# Tuning an antibody against a DUF6894 protein

The surface this antibody covered was part strand and part helix, offering backbone groups and serine hydroxyls for hydrogen bonding beside a spread of hydrophobic side chains. It belongs to a DUF6894 domain-containing protein from Aureimonas sp. Leaf454.

Target sequence: MRYFFHVRQHSALLKDDDGIELDGIDIVLQEATAGARDIMAERLKQGCPLDVNTTFEVHDEAGSVVLSLSFASVLLMSIKPIEPQIHAPQGRGKAATASSRRP

Starting antibody Fv: VH: QVQLVQSGAEVKKPGASVKVSCETSGYSSTGPYLSWVRQAPGHGLEWMGWINRDSGTTNYAQKLQGRVTMTTDTSTSTAYMELRSLRSDDTAVYYCARDLFDDLGLQYWGQGTLVTVSS VL: DIQMTQSPSSVSASVGDRVTITCRASQGIYYYLAWFQHKPGKAPKLLIYAADKLESGVPSRFSGSGSGTDFTLTISSLQPEDFATYYCQQLIINRFTFGQGTRLEIK

Predicted structure:
């Protein structure tokens, strides 16, 4: 089935006129998630702020909304505190920083 | 603090319509989506649909397609849910609910509106 | 539509017990799963969002886990105010469906 990955920002809708043929809603969710990550990564590379109110509003061929994925939700799950533990200052070298997320 | 205040209880006959209102007050920076959820006596929660208050786009539960209309009036910060062709099994408490981000959870709930459909 | 299946349908437990409730989605929903507590005469209350994140003001005895299709709500030490009906909900694929509910009752 063909799905259209429109980009919603408040009342404005940037339409995907072409769409993409995908085989199932689970794949649509994967593609929307990957697309949101790609867009936000490019914004960061350009030094642009991320607009957390951006969503993918994915429509089917009949124009019905099949999912609405917020960029904020993708960002929230991609932002984990990294808390490097640096021992007392000891000159120019630093111990390797461990990402400390305990299960 | 966001508050959702719903219209009062209603008693209707089968075949009639009901329109429940949901007025939002407080800070308006939360996401634009508003859901309607109902619970019939002795039953679980049933999601009815959502409306995007900025665009007017709606998404309805399949079983309610053709009988439900959700609208919004941004000038009064009020949303409406109209259910037509009422049946006795539409007797329920109707809630409006808003999420923080339109896909993570329904953080804010109205107090509920009891709609009773009886002959 | 996505079916959300909760297990068990009801559980009888005592104050201080550890209670685990499961929810299974018929398709993968990543982490787009919320847990709600519902008591008679009150609006539902959000407990957990994004599968494992505790809502503000919710006691830390509540926790969520899981991703994809299988999710768990745990109450580590049951309190008198925790006797209620609990629902999971998926919030990403259209027609956001609730599980059928799990009633938690006093033994």
């Amino acid at each position: 089935m063909r799905y259209f990955f429109h980009v919603r920002q408040h009342s404005a809708l940037l339409k995907d006129d072409d769409g993409i043929e995908l085989d199932g809603i689970d794949i649509v969710l994967q593609e929307a998630t990957a697309g949101a990550r790609d867009i936000m990564a490019e914004r960061l590379k350009q030094g642009c702020p991320l607009d957390v109110n951006t969503t993918f509003e994915v429509h089917d061929e009949a124009g019905s909304v099949v999912l609405s994925l917020s960029f904020a939700s993708v960002l929230l799950m991609s932002i984990k505190p990294i808390e490097p533990q640096i021992h007392a200052p000891q000159g120019r070298g630093k111990a390797a920083t461990a990402s400390s997320r305990r299960p | 603090q966001v508050q959702l205040v719903q219209s009062g209880a209603e008693v209707k006959k089968p075949g009639a319509s009901v329109k429940v209102s949901c007025e939002t007050s407080g800070y308006s920076s939360t996401g634009p989506y508003l859901s309607w959820v109902r619970q019939a006596p002795g039953h679980g929660l049933e999601w009815m649909g959502w409306i995007n208050r900025d665009s007017g786009t709606t998404n309805y539960a399949q079983k309610l397609q053709g009988r439900v209309t959700m609208t919004t009036d941004t000038s009064t910060s009020t949303a409406y849910m109209e259910l037509r062709s009422l049946r006795s099994d539409d007797t329920a408490v109707y809630y409006c609910a808003r999420d923080l981000f339109d896909d993570l959870g329904l953080q804010y709930w109205g107090q509920g509106t009891l709609v009773t459909v009886s002959s | 539509d996505i079916q959300m299946t909760q297990s068990p349908s009801s559980v009888s437990a005592s104050v201080g017990d550890r209670v685990t409730i499961t929810c299974r989605a018929s398709q993968g929903i990543y982490y787009y799963l919320a847990w709600f507590q519902h008591k008679p005469g009150k609006a539902p209350k959000l407990l957990i969002y994004a599968a494992d994140k505790l809502e503000s003001g919710v006691p830390s005895r509540f926790s969520g886990s899981g991703s994809g299709t299988d999710f768990t709500l745990t109450i580590s030490s049951l309190q008198p105010e925790d006797f209620a009906t609990y629902y999971c909900q998926q919030l990403i694929i259209n027609r956001f469906t609730f599980g059928q509910g799990t009633r938690l009752e006093i033994k």

All structures and binding effects here were predicted by computer, and none was measured in a laboratory. Antibody residues are marked HC (heavy chain) or LC (light chain), unmarked residues are the target's, and numbering runs sequentially along each chain.

## Round 1: LC Y31F + LC I93T

Against the starting design, LC Y31F + LC I93T was predicted to make a far poorer binder. LC Tyr31 had rested on the target's Met77, and LC Ile93 on its Ile25. The variant could not be placed reliably, leaving it unclear whether the lost hydroxyl or the smaller, more polar threonine mattered more.

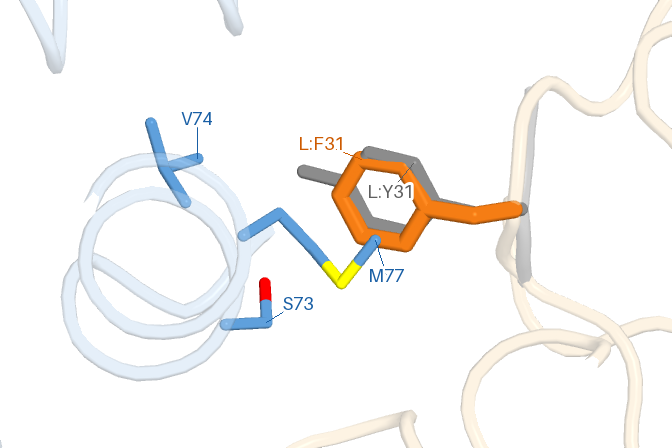
LC Y31F overlaid on the earlier pose near Ser73, Val74 and Met77, with the old side chain gray, the new one orange and target residues blue. Only one of the repeated predictions is pictured each time, with dashes for its possible hydrogen bonds; a bond that most other predictions lack is treated as absent in the text.

## Round 2: HC D102Y + LC Y32N

With HC D102Y + LC Y32N introduced, predicted affinity held about steady. HC Asp102 had grazed Ser70, while LC Tyr32 had engaged Leu69 and Ser73. The antibody now sat differently: both new residues hydrogen-bonded to Gln9, and the new tyrosine also reached Ile39, Thr54 and Phe71. This alternative offered no clear advantage, so the starting design stayed.

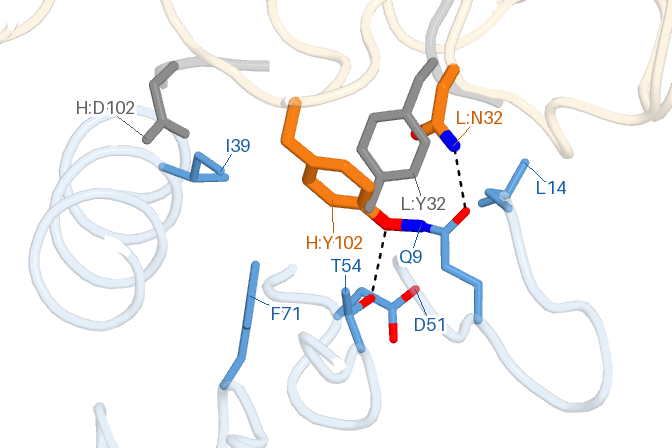
HC D102Y + LC Y32N near Gln9, Ile39, Thr54 and Phe71, with the old binder overlaid on the new pose.

## Round 3: LC K53R + LC L91T

LC K53R + LC L91T was expected to improve binding, and both substitutions were kept. LC Lys53 had leaned on Met77, whereas arginine hydrogen-bonded to the backbone of Leu76 and Ile79. Its branched tip can serve several carbonyls at once, which plausibly suited the end of this helix. LC position 91 made no lasting contact before or after, but may have contributed indirectly.

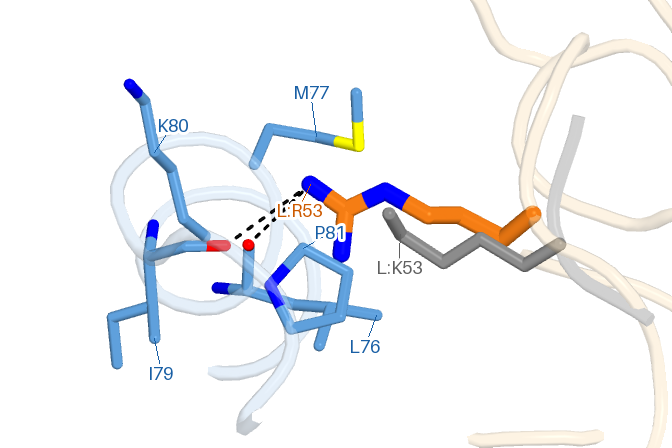
LC K53R beside Leu76, Met77 and Ile79.

## Round 4: HC Y33K + LC I29R

Once HC Y33K + LC I29R was in the sequence, computed affinity was lower than for the best design so far, and the pair was dropped. Lysine preserved HC Tyr33's hydrogen bond to Ser68, while LC Arg29, like the isoleucine before it, only skimmed the target. However, the antibody shifted and LC Tyr30 left Thr33, suggesting that the long, charged replacements disturbed its seating.

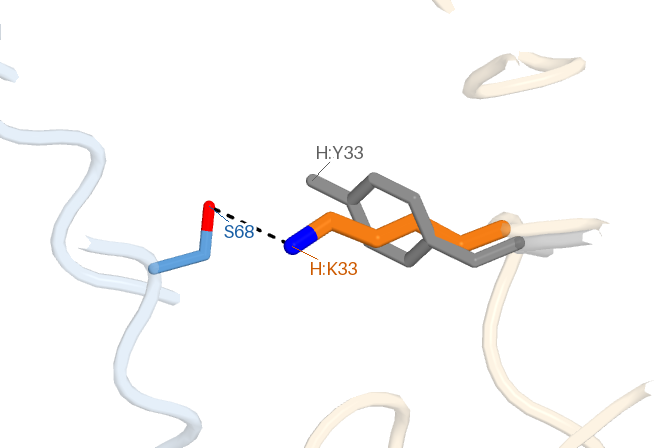
HC Y33K beside Ser68.

## Round 5: HC D54T + LC I93K

The prediction for HC D54T + LC I93K was a large loss of binding, so neither was kept. HC Asp54 had only brushed His10 and Ser11, while LC Ile93 had packed against Ile25. No dependable pose emerged. Both variants with a polar replacement for LC Ile93 had now fared badly, hinting that Ile25 needed a hydrophobic partner, though neither tested this alone.

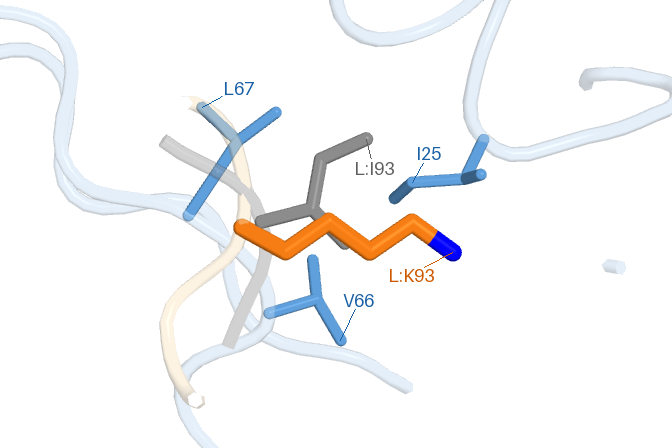
LC I93K overlaid on the earlier pose near Ile25, Val66 and Leu67.

## Round 6: HC L34V + LC Y31G

Against the best design so far, HC L34V + LC Y31G was predicted to give a better binder, and it was carried forward. Glycine gave up most of LC Tyr31's contact with Met77, but LC Tyr32 took up packing there. HC Phe101 also gained Ser70, while LC Tyr30 lost Leu29. Removing a ring may have let the loops settle, although HC Val34, without a stable contact itself, could share the credit.

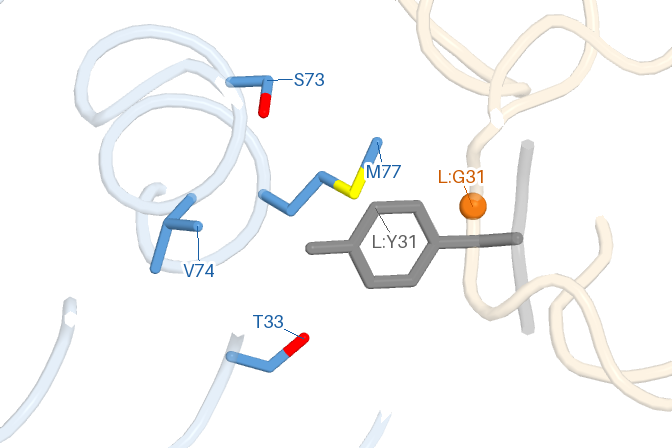
LC Y31G near Thr33, Ser73, Val74 and Met77.

## Round 7: HC N59L + HC D102P

With HC N59L + HC D102P introduced, modelled affinity fell, and the pair was set aside. Leucine could not reproduce HC Asn59's hydrogen bond to the Val65 backbone, and proline lost HC Asp102's faint contact with Ser68. New packing elsewhere, on Ser11, Asn53 and Leu29, did not compensate. Either the missing bond or a proline-stiffened loop could have been responsible.

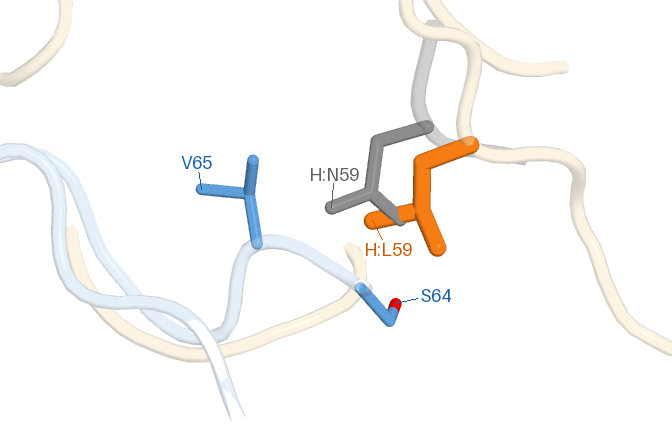
HC N59L beside Ser64 and Val65.

## Round 8: HC S55Y + HC F101L

HC S55Y + HC F101L was expected to weaken binding and was not kept. HC Ser55 had hardly reached Arg8, whereas tyrosine hydrogen-bonded to the backbone of Ser11 and Leu13. Leucine retained HC Phe101's packing on Ala72 but lost Ser70. The broad ring may have been worth more than the added bonds.

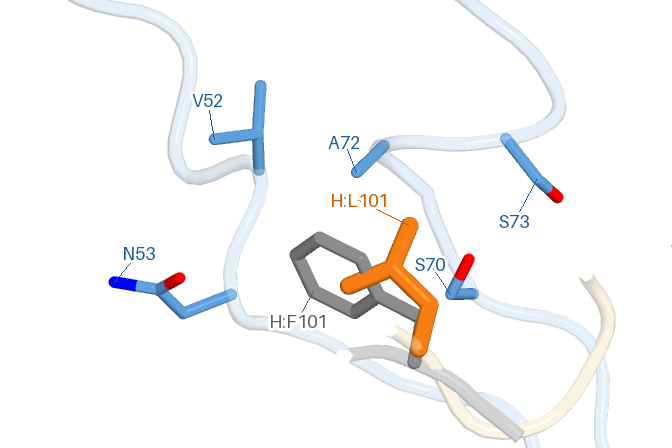
HC F101L near Asn53, Ser70 and Ala72.

## Round 9: HC Y33W + HC D102G

Once HC Y33W + HC D102G was in place, predicted affinity was essentially unchanged, and the best design so far stood. Tryptophan packed against Ser68, which HC Tyr33 had by then only grazed, while glycine gave up HC Asp102's light touch on the same serine. LC Tyr30 regained Leu29, but the extra packing brought no evident benefit.

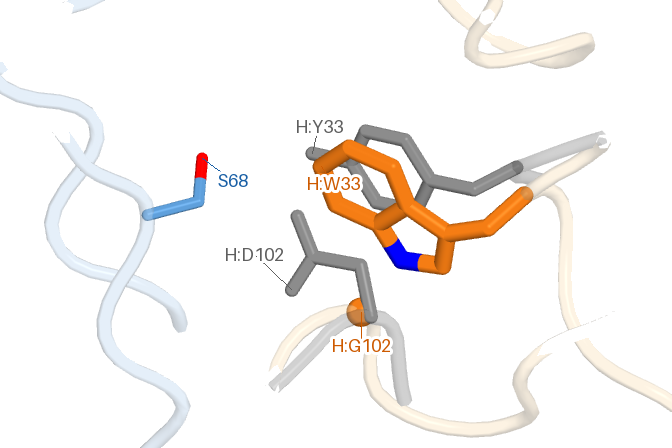
HC Y33W + HC D102G beside Ser68.

## Round 10: HC F101S + LC D52S

The computed verdict on HC F101S + LC D52S was a large loss, and both were discarded. HC Phe101 had covered Ser70 and Ala72, but serine barely reached Ser70, and HC Asn59 lost its bond to Val65. LC position 52 had no persistent contact in either form. Together with round 8, this suggested that shrinking HC Phe101 grew costlier as more bulk was removed.

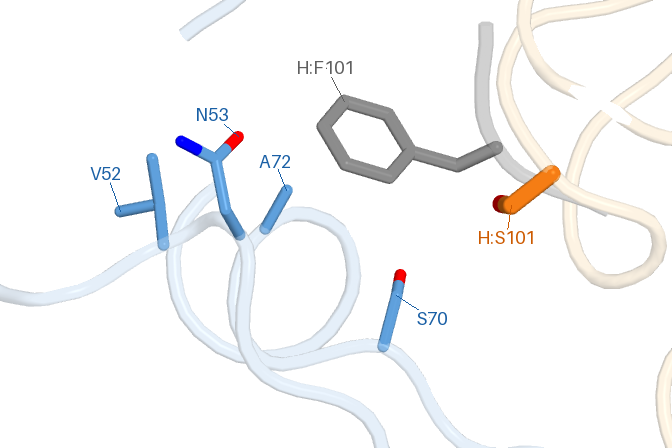
HC F101S near Val52, Asn53, Ser70 and Ala72.

## Round 11: HC D103E + LC Y30P

HC D103E + LC Y30P was predicted to leave a far poorer binder than the best design so far, and went no further. HC Asp103 had hydrogen-bonded to Ser70, including its backbone, and to Ser73, while LC Tyr30 had rested on Thr33. The variant had no trustworthy pose. Glutamate may have been too long for that network, or proline may have distorted its loop.

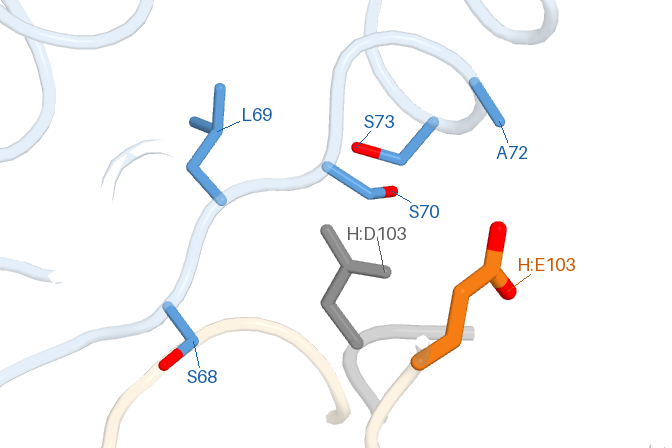
HC D103E overlaid on the earlier pose near Ser70, Ala72 and Ser73.

## Round 12: HC D102A + LC N94T

With HC D102A + LC N94T introduced, predicted affinity fell sharply, and the pair was rejected. LC Asn94 had hydrogen-bonded to the backbone of Val65 and Val66. In a shifted pose, threonine instead met Phe5 and Asp16, and HC position 102 traded a faint contact with Ser68 for one with Ile39. Threonine branches close to the backbone, which perhaps upset the pairing with the target strand.

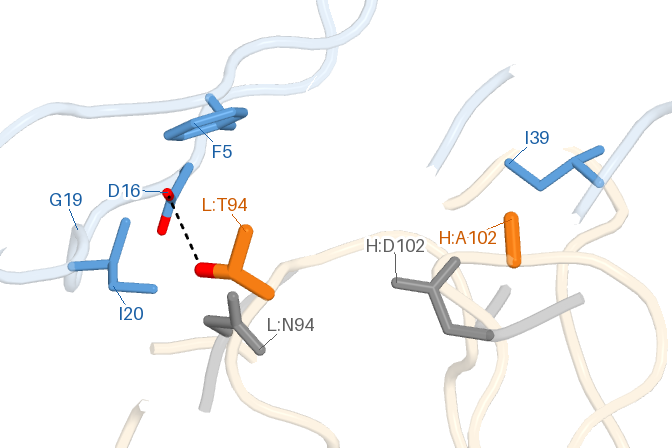
LC N94T + HC D102A near Phe5, Asp16 and Ile39, with the old binder overlaid on the new pose.

## Round 13: HC N52D + LC N94M

HC N52D + LC N94M was expected to strengthen binding, and both were adopted. Methionine lost LC Asn94's hydrogen bond to Val65 but kept the backbone pairing with Val66, laying its flexible, nonpolar chain along Val65, Val66 and Leu67. HC Asn52 had brushed Arg8, whereas aspartate sat near the likewise negative Glu57. That proximity offered no explanation for a gain, though the two effects were not separated.

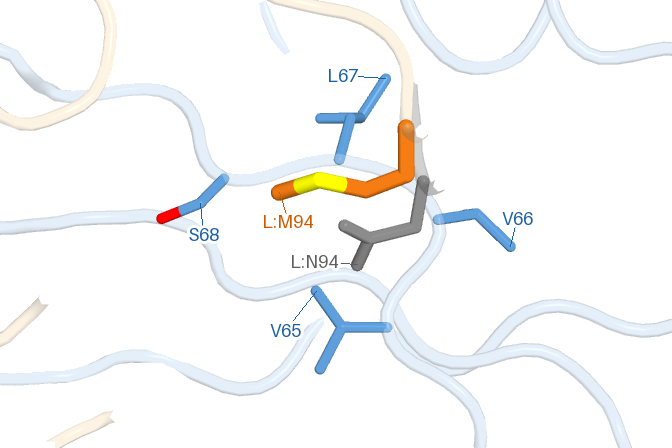
LC N94M beside Val65, Val66 and Leu67.

## Round 14: HC N59L + LC M94N

Once HC N59L + LC M94N was in the sequence, computed affinity was about the same, so the best design so far remained. Leucine again lost HC Asn59's bond to the Val65 backbone, while LC Asn94 restored its own at the expense of methionine's wider packing. The tie cautioned against treating either HC Asn59 or LC Met94 as essential.

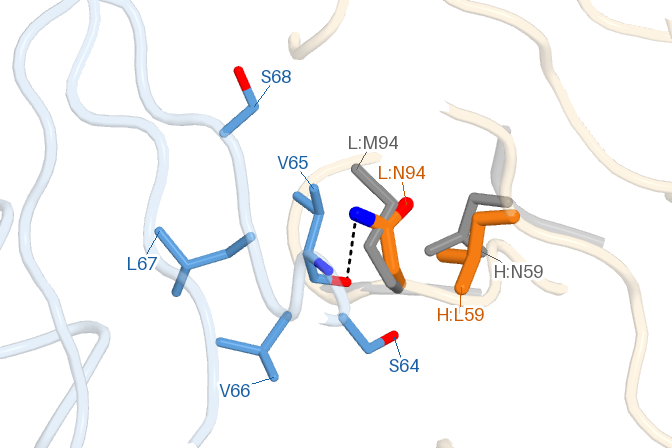
LC M94N + HC N59L near Ser64, Val65, Val66 and Leu67.

## Round 15: LC I29L + LC Y49H

The binding prediction for LC I29L + LC Y49H was a loss, and neither was retained. LC position 29 barely met the target's Leu29 in either form. The framework residue LC Tyr49 had packed against Leu76 and Arg101, but the smaller histidine only skimmed Leu76, a plausible source of the decline. LC Tyr30 also lost Thr33, although LC Tyr32 gained Leu69.

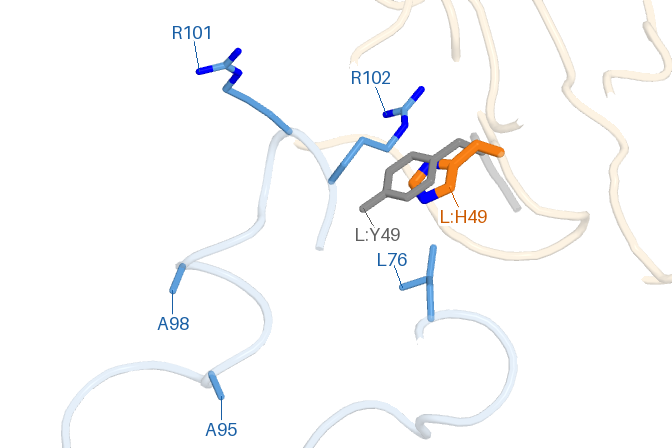
LC Y49H near Leu76, Arg101 and Arg102.

## The design with HC L34V + N52D and LC Y31G + K53R + L91T + N94M

The best design overall came from round 13. It was predicted to bind far better than the start, with a confidently modelled interface.

Final sequence: VH: QVQLVQSGAEVKKPGASVKVSCETSGYSSTGPYVSWVRQAPGHGLEWMGWIDRDSGTTNYAQKLQGRVTMTTDTSTSTAYMELRSLRSDDTAVYYCARDLFDDLGLQYWGQGTLVTVSS VL: DIQMTQSPSSVSASVGDRVTITCRASQGIYGYLAWFQHKPGKAPKLLIYAADRLESGVPSRFSGSGSGTDFTLTISSLQPEDFATYYCQQTIIMRFTFGQGTRLEIK

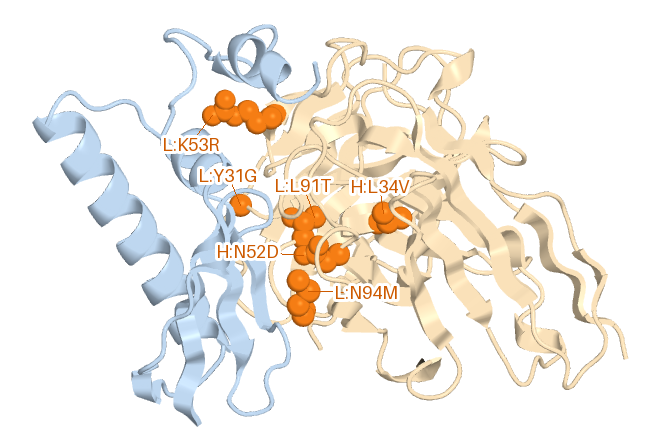
The whole final complex, with the target pale blue, the binder pale orange and side chains that differ from the start as orange spheres.

## What this target wants from a binder

Along the target strand, the predictions favored backbone pairing between LC position 94 and Val66, with methionine or asparagine there. HC Trp50 and HC Asn59 met Val65, and an aromatic residue at HC position 33 met Ser68.

Around Ser70 to Ile79, they favored a short hydrogen-bond acceptor at HC Asp103, rings at HC Phe101, LC Tyr32 and LC Tyr49, nonpolar HC Leu104, and backbone-binding LC Arg53. LC position 31 needed no side chain. Hydrophobic LC Tyr30, LC Ile92 and LC Ile93 covered the helix bearing Ile25 and Leu29, while acidic HC Asp99 and LC Glu55 formed salt bridges with Arg101.

The predictions argued against shrinking HC Phe101 or LC Tyr49, lengthening HC Asp103, making LC Ile93 polar, placing threonine at LC position 94, or adding proline to the contact loops. Since every substitution came with a partner, each of these preferences remains an inference.